Substitutions in a minibinder against a YigZ family protein

The target is a YigZ family protein from Clostridiales bacterium.

Target sequence: MEFAKTNEIVEKKSKFLGFLLECEDEETIKKALECLKKEHKKANHICWAGRMKSPFFEKAVDDGEPSGTAGRPILGVMQKKDKQNACIFVVRYFGGIKLGAGGLVRAYAKVAADLLQ

Starting binder sequence: DNEEFLELWFMIMIDLLLSLRFESEEEYEEMLKDIAEEAVEEGTDEQVDLGVEMFRERASSESADLYAEFVEAAREERRQ

This is the structural model for those sequences.
């Protein structure tokens, strides 16, 4: 699987690995997610958001994070930056220190924003 | 940049607060407090003040007053 860009941030010892996929269909998103699950079997969460223009597609996935704290922040960044025909995945390894809802939103949004620079 | 990102973060947080269902008033207040503490930790005084104003424009006056109280409490704690 070939990603257009990747990054990493660390927040309160948690690692957040970002993956930008440029894509125009849902099947490519499914293949990328399967690839990331195989590569990151010990990850606590693989969260993501995707936007496509034709046909219209928008989805946000929290994958076990508290509702609205992961996928929606990623999608919000994509919307603000007017990024289309793409999916952003964020793989998280828990570092032992809890982030609150505000901290989670910030971390997921920061990974996404850095990818779209 | 940090200025543009923090503004986006506030917009996302406010939208999330307005769309979530909370089981209790205490749960809601804990989330407001957590947001305020994160804002004070990561932003300049000017950016934090902007966030308070954004909250006043979009949320109920009760929620906005409570958020502002949590911001001031977090600022006091940081000075110690």
């Amino acid at each position: 699987m070939e990603f257009a860009k990747t990054n990493e941030i660390v927040e309160k010892k948690s690692k957040f690995l970002g993956f930008l996929l440029e894509c125009e269909d849902e099947e490519t998103i499914k293949k990328a997610l399967e690839c990331l699950k195989k590569e990151h079997k010990k990850a606590n969460h693989i969260c993501w958001a995707g936007r496509m223009k034709s046909p219209f597609f928008e989805k946000a996935v929290d994958d076990g994070e508290p509702s609205g704290t992961a996928g929606r922040p990623i999608l919000g960044v994509m919307q603000k930056k007017d990024k289309q025909n793409a999916c952003i995945f964020v793989v998280r390894y828990f570092g032992g220190i809890k982030l609150g809802a505000g901290g989670l939103v910030r971390a997921y949004a920061k990974v996404a924003a850095d990818l779209l620079q | 940049d940090n200025e543009e990102f923090l503004e986006l973060w506030f917009m996302i947080m406010i939208d999330l607060l307005l769309s979530l269902r909370f089981e209790s008033e205490e749960e809601y207040e804990e989330m407001l407090k957590d947001i305020a503490e994160e804002a004070v930790e990561e932003g300049t005084d000017e950016q934090v003040d902007l966030g308070v104003e954004m909250f006043r424009e979009r949320a109920s006056s009760e929620s906005a007053d409570l958020y502002a109280e949590f911001v001031e409490a977090a600022r006091e704690e940081r000075r110690q």

All structures and binding effects described here come from computation, and none has been measured.

Round 1 makes p.Leu16Lys/p.Glu38Asp in the starting design, the first reference. The takeaway is that predicted binding deteriorates. In the reference, Leu16 on binder helix 1 rests against target Gly68, and Glu38 on helix 2 forms a salt bridge with target Arg106. The variant cannot be placed reliably, so the cost may come from burying a charge, shortening the acid, or both. The reference stays.

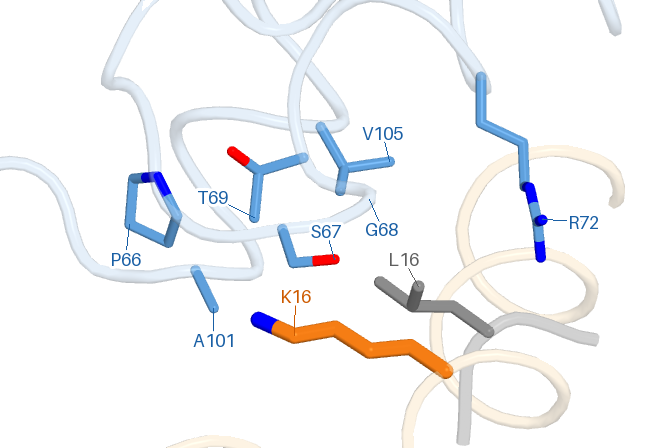
The p.Leu16Lys site, with the old side chain gray, the new one orange, and target residues including Gly68, Arg72 and Val105 blue. Here and below, any dashes link polar atoms that lie close in one sampled model; the text follows the consensus of the predictions, so the two can differ.

Round 2 tries p.Asp15Trp/p.Glu38Leu/p.Glu42Arg. As a result, predicted affinity is lost. Binder Asp15 normally pairs with target Arg72, and Glu38 and Glu42 with target Arg106. No dependable complex emerges, but removing these acids and putting a positive charge near Arg106 plausibly spoils the charge match. All three substitutions are dropped.

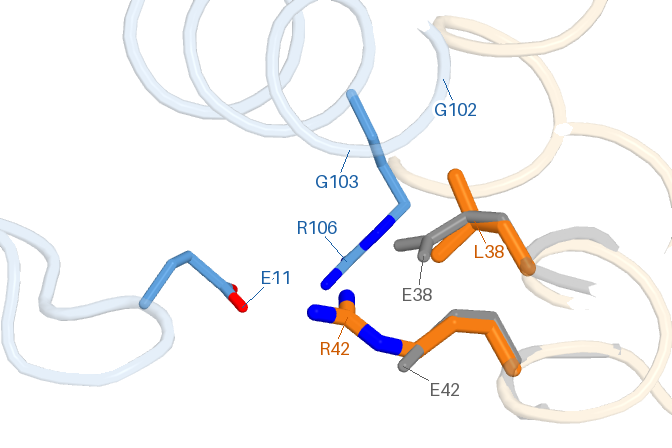
The p.Glu38Leu/p.Glu42Arg sites, overlaid on the earlier pose, near target Gly102, Gly103 and Arg106.

Round 3 introduces p.Asp34Val, and with it the binder is expected to hold the target more loosely. Asp34, on binder helix 2, hydrogen bonds to the backbone of target Ala101 and Gly102 at the start of a helix. A valine side chain cannot do this, a likely reason for the loss, although the variant's position is uncertain. Aspartate stays.

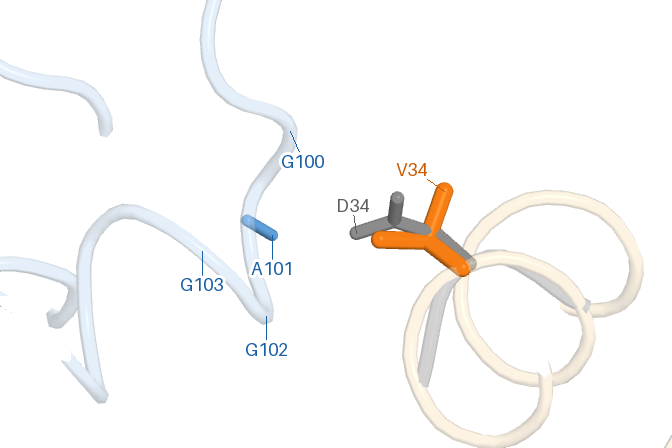
The p.Asp34Val site, overlaid on the earlier pose, beside target Gly100 through Gly103.

Round 4 tests p.Asp34Tyr. The upshot is weaker predicted binding, with no trustworthy arrangement of the two chains. Tyrosine can hydrogen bond, but its hydroxyl sits beyond a large ring that probably cannot fit where aspartate meets the target backbone. The reference is unchanged.

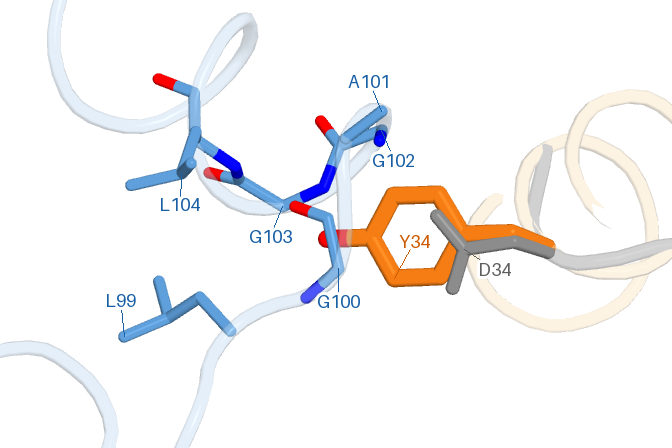
The p.Asp34Tyr site, overlaid on the earlier pose, beside target Leu99 through Leu104.

Round 5 makes p.Glu42Asn, which results in a large gain in predicted affinity. This helix 2 position stays against target Arg106 but trades its salt bridge for a hydrogen bond. Binder Glu38 now leans on target Gly102 and less on Arg106, while keeping its salt bridge, and binder Met31 leaves target Ala101. With Glu38 already supplying a charge, a shorter, neutral partner may suit the arginine better, though the contacts hardly explain so large a gain. The variant becomes the reference.

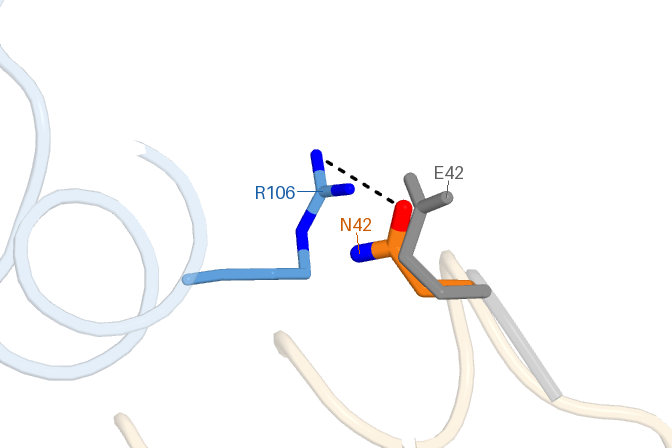
The p.Glu42Asn site with target Arg106.

Round 6 brings in p.Glu38Thr/p.Phe55Tyr. Once they are in place, the modelled binder binds far more loosely. Thr38 still touches target Gly102 but gives up Gly103 and the salt bridge to Arg106. Position 55, on binder helix 3, has no lasting target contact with either ring. The lost bridge and an effect on the binder's fold are both possible causes, and this pair cannot separate them. Neither substitution is kept.

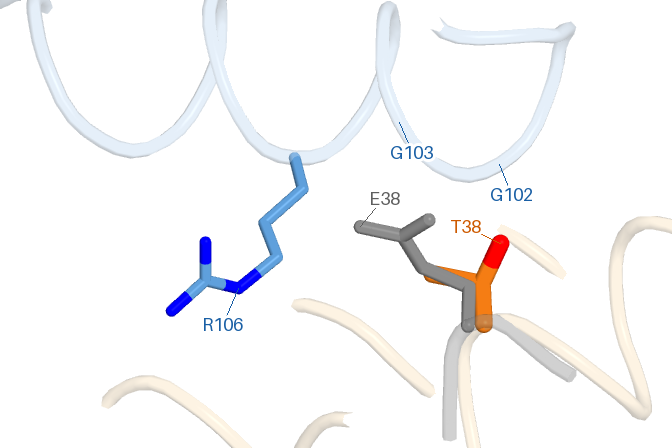
The p.Glu38Thr site with target Gly102, Gly103 and Arg106.

Round 7 combines p.Trp9Leu/p.Leu32Ile/p.Asp34Ser. Here the takeaway is that computed binding improves. Leu9, on binder helix 1, stays against target Val105 and Arg106 but loses tryptophan's contact and hydrogen bond with Gly102. Binder Ser34 preserves the backbone hydrogen bonds to target Ala101 and Gly102, and nestles against Ala101 instead of Gly100. Ile32, like the leucine before it, does not engage the target.

Elsewhere, binder Ile12 shifts from target Val105 to Gly76, Ser19 bonds to target Arg72, and Leu20 meets target Gly68. No single substitution can take the credit, but set beside valine and tyrosine, serine suggests that position 34 needs a small polar group more than a charge. All three carry forward.

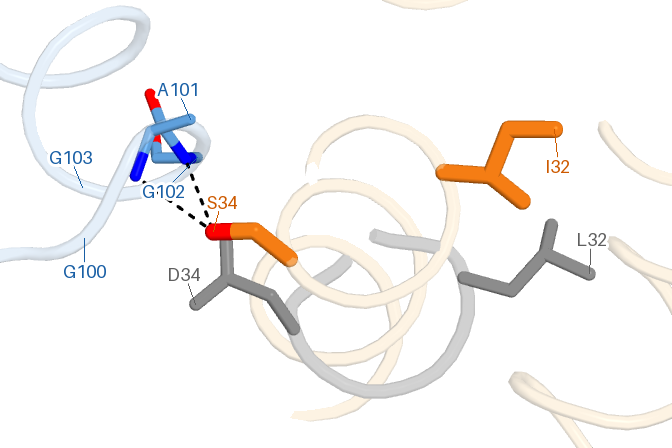
The p.Asp34Ser/p.Leu32Ile sites with target Gly100 through Gly103.

Round 8 tests p.Leu16Phe, and predicted affinity is gained as a result. Leucine reaches only target Gly68, whereas phenylalanine spans Gly68 and Thr69 in the target loop and Ala101 and Val105 on the nearby helix. The broad ring appears to fill the space between them, outweighing the contacts lost between binder Leu9 and target Val105 and between binder Leu20 and target Gly68. This is the new reference.

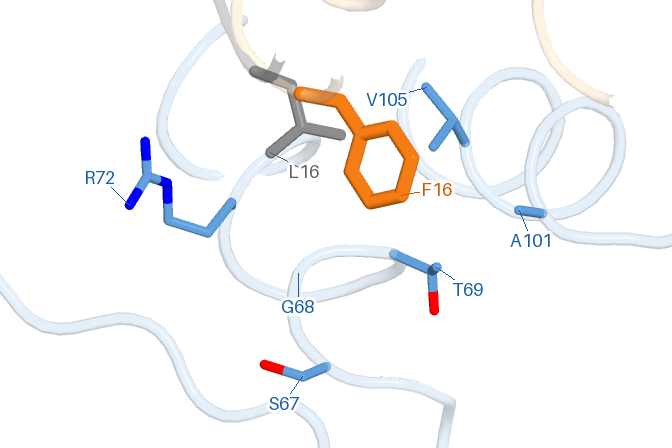
The p.Leu16Phe site among target Gly68, Thr69, Ala101 and Val105.

Round 9 applies p.Ser19Asn/p.Glu38Thr, after which the binder is predicted to bind more tightly. Binder Ser19 only grazes target Arg72, and Asn19 makes no persistent contact, while binder Asp15 gains a salt bridge to that arginine. Thr38 keeps target Gly102 but loses the Gly103 backbone bond and the Arg106 salt bridge. The same threonine is part of the large loss in round 6, so its effect may depend on its neighbours, or the accompanying substitutions may decide both results. The pair joins the reference.

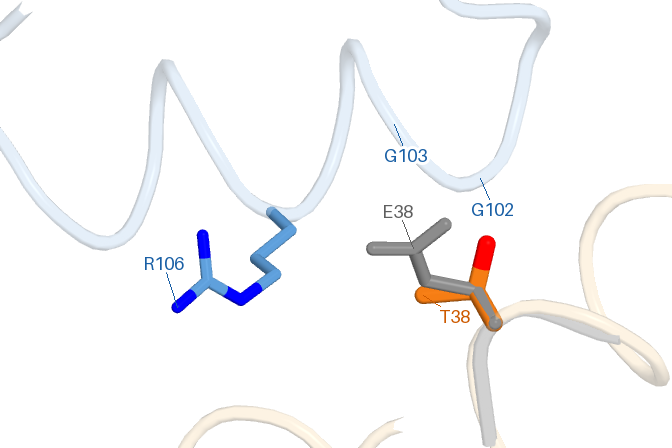
The p.Glu38Thr site beside target Gly102, Gly103 and Arg106.

Round 10 makes p.Leu9Tyr/p.Phe16Ile/p.Asn42Glu. In short, predicted binding deteriorates sharply. Tyr9 adds a hydrogen bond to the target Gly102 backbone and a contact with Val105, and Glu42 restores a salt bridge to target Arg106. However, Ile16 abandons target Gly68, Thr69 and Ala101 for Arg72 and Pro73. Among other shifts, binder Ser34 loses its bond to target Ala101, and binder Glu4 its bridge to target Lys81. Undoing the gains of rounds 5 and 8 is a plausible cause, and the variant is discarded.

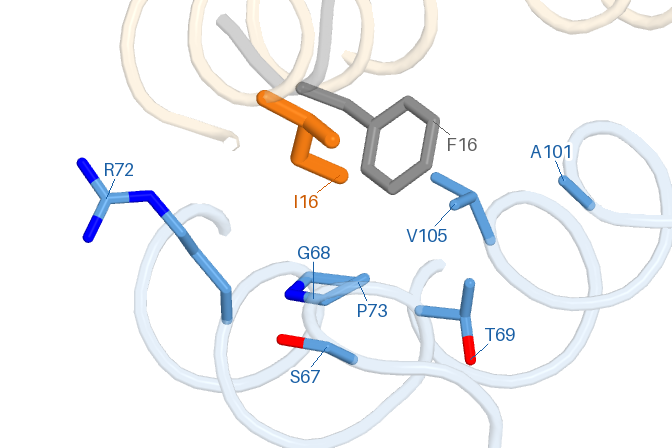
The p.Phe16Ile site with target Gly68, Arg72, Pro73 and Val105.

Round 11 tries p.Phe70Leu, with the result that computed affinity is neither gained nor lost. Position 70 lies on binder helix 4, and neither side chain engages the target, which probably explains why a smaller hydrophobic residue is tolerated. The reference keeps Phe70.

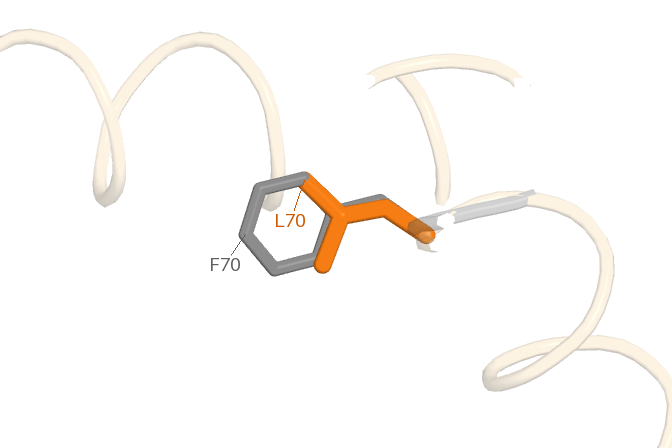
The p.Phe70Leu site, with no target residue near enough to draw.

Round 12 introduces p.Met31Ala. With this substitution, the binder is expected to bind far more loosely. In the reference, Met31 on helix 2 lies against target Ala101. Alanine falls short, and binder Ser34 also stops pressing against Ala101. New contacts elsewhere, including a bond from binder Thr38 to the target Gly103 backbone, do not compensate. The long nonpolar side chain may shelter this end of the target helix, and it is retained.

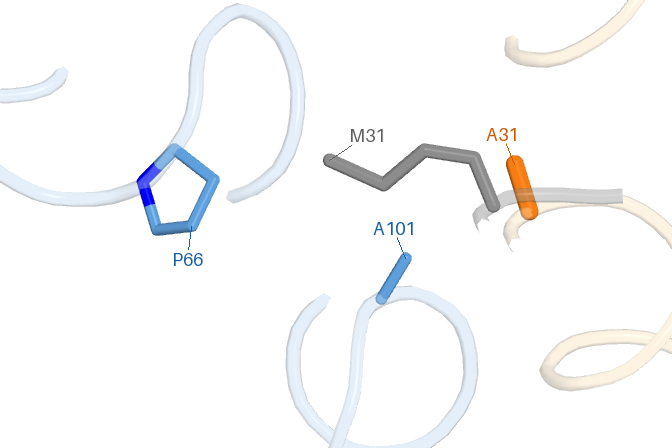
The p.Met31Ala site with target Pro66 and Ala101.

Round 13 pairs p.Ile12Leu/p.Tyr67Leu. The takeaway is that predicted binding holds steady. On binder helix 1, position 12 moves from target Pro73 and Val77 to Gly76, while position 67 on helix 4 remains outside the interface. Binder Glu4 and Met11 release target Lys81 and Lys80, and binder Leu9 and Thr38 pick up target Val105 and Gly103. These exchanges seem to cancel, and the reference stands.

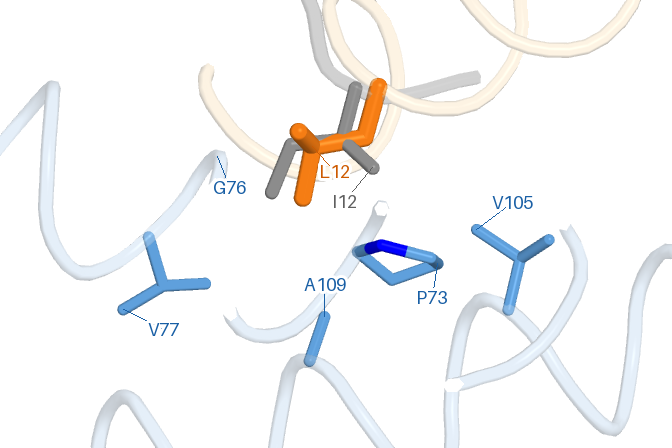
The p.Ile12Leu site with target Pro73, Gly76 and Val77.

Round 14 tests p.Leu18Val, which leaves modelled affinity about where it was. Although it is on binder helix 1, position 18 has no stable target contact before or after. Binder Asp15 loses its bridge to target Arg72 as Thr38 gains a bond to the target Gly103 backbone, suggesting that this bridge can be traded at little cost. Leu18 stays.

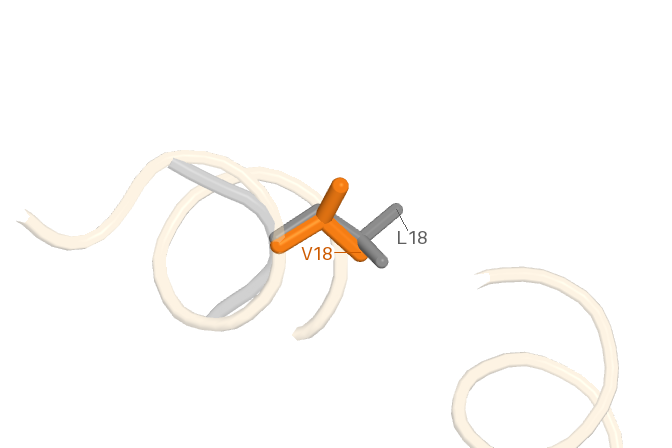
The p.Leu18Val site, with no target residue within drawing distance.

Round 15 makes p.Phe16Leu. Once leucine is back, the binder is predicted to bind more loosely. Position 16 retains target Gly68 but loses Thr69, Ala101 and Val105, and the bridge from binder Glu4 to target Lys81 also goes. This mirrors round 8 and supports the inference that the ring's wider coverage matters. Phe16 remains in the reference.

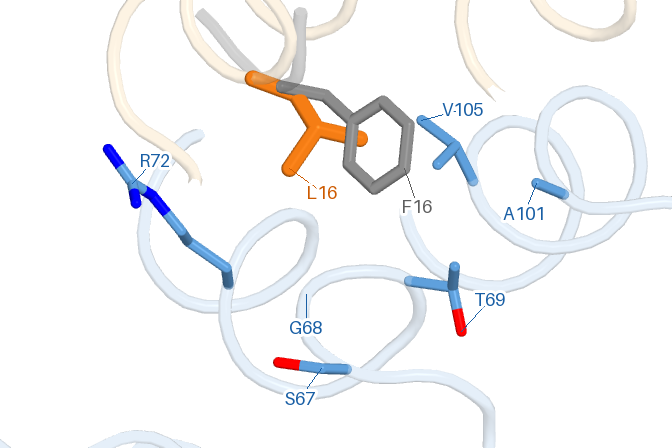
The p.Phe16Leu site among target Gly68, Thr69, Ala101 and Val105.

Round 16 tries p.Asn2Glu/p.Ile12Leu. The upshot is essentially unchanged predicted binding. Position 2, at the start of binder helix 1, stays clear of the target. Leu12 keeps target Pro73 and swaps Val77 for Gly76. As in round 13, binder Met11 leaves target Lys80 while binder Leu9 and Thr38 gain contacts. Either branched hydrophobic residue seems acceptable at position 12, but neither substitution is carried forward.

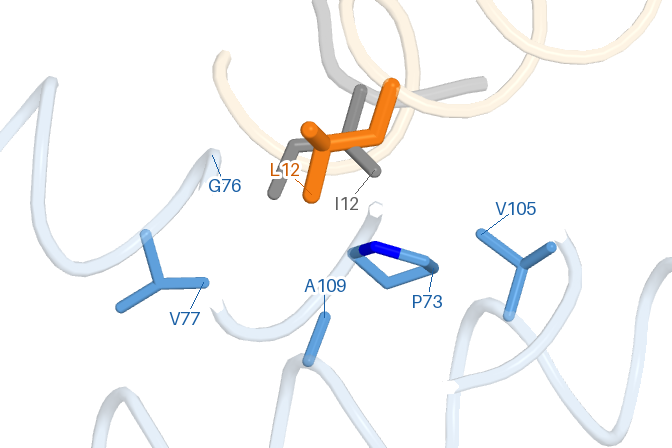
The p.Ile12Leu site beside target Pro73, Gly76 and Val77.

Round 17 applies p.Glu4Ala/p.Leu8Ser. As a result, a great deal of predicted affinity is lost. In the reference, binder Glu4 pairs with target Lys81, and Leu8 sits against target Val77 and Lys80. The variant has no reliable placement. Because the Lys81 bridge disappears without net harm in round 13, losing the hydrophobic Leu8 is the likelier cause, though it is not tested alone. Both substitutions are rejected.

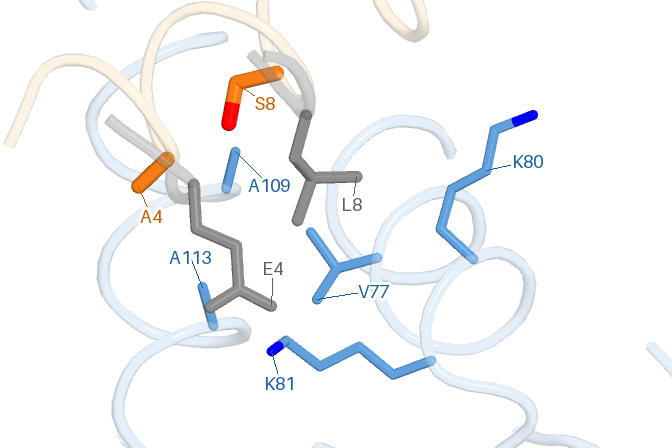
The p.Glu4Ala/p.Leu8Ser sites, overlaid on the earlier pose, near target Val77, Lys80 and Lys81.

Round 18 combines p.Phe16Leu/p.Thr38Asp/p.Tyr67Leu. With all three in place, the binder is expected to bind much as before. Leu16 touches only target Val105, and position 67 remains off the interface. Asp38 keeps target Gly102 and adds a salt bridge to Arg106, which loses its hydrogen bond with binder Asn42. That bridge, along with new contacts from binder Leu9, Ile12 and Met13, may offset the missing ring. The reference is retained.

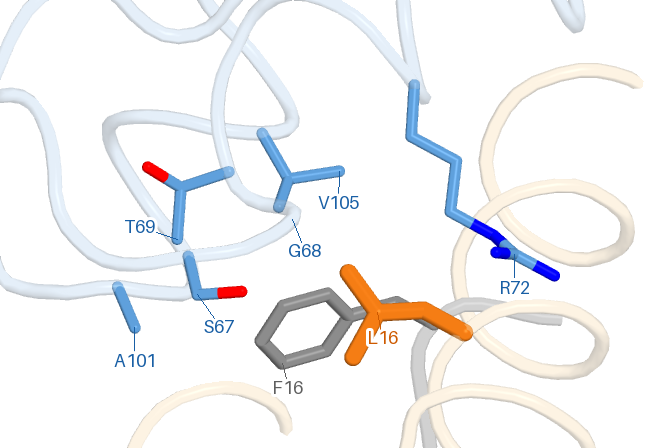
The p.Phe16Leu site with target Gly68, Thr69, Ala101 and Val105.

The best design overall is the reference set in round 9. It carries p.Trp9Leu/p.Leu16Phe/p.Ser19Asn/p.Leu32Ile/p.Asp34Ser/p.Glu38Thr/p.Glu42Asn, has a confidently modelled interface, and is predicted to bind far better than the start.

Final binder sequence: DNEEFLELLFMIMIDFLLNLRFESEEEYEEMIKSIAETAVENGTDEQVDLGVEMFRERASSESADLYAEFVEAAREERRQ

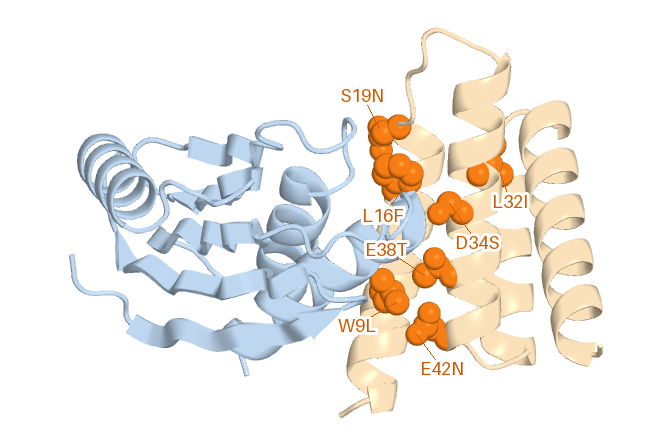
The whole final complex, with the target pale blue, the binder pale orange, and side chains that differ from the start as orange spheres.

Against this target, the predictions favor a hydrophobic face on binder helix 1. Phenylalanine is preferred at position 16, spanning target Gly68, Thr69, Ala101 and Val105. Leu8 covers target Val77 and Lys80, isoleucine or leucine at position 12 lies along the same target helix, and Leu9 meets target Arg106. Binder Phe5, never varied, rests on target Arg106, Ala109, Lys110 and Ala113. At the edges, binder Glu4 and Asp15 pair with target Lys81 and Arg72, though each bridge seems individually replaceable.

On helix 2, the predictions favor a long nonpolar Met31 against target Ala101, a small polar residue such as serine at position 34 for the target Ala101 and Gly102 backbone, and asparagine over glutamate at position 42 for target Arg106. Position 38 takes threonine or an acid, depending on context. They disfavor valine or tyrosine at 34, alanine at 31, giving up the ring at 16 without compensation, and stripping Glu4 and Leu8 together. An extra salt bridge is no guarantee of better predicted binding.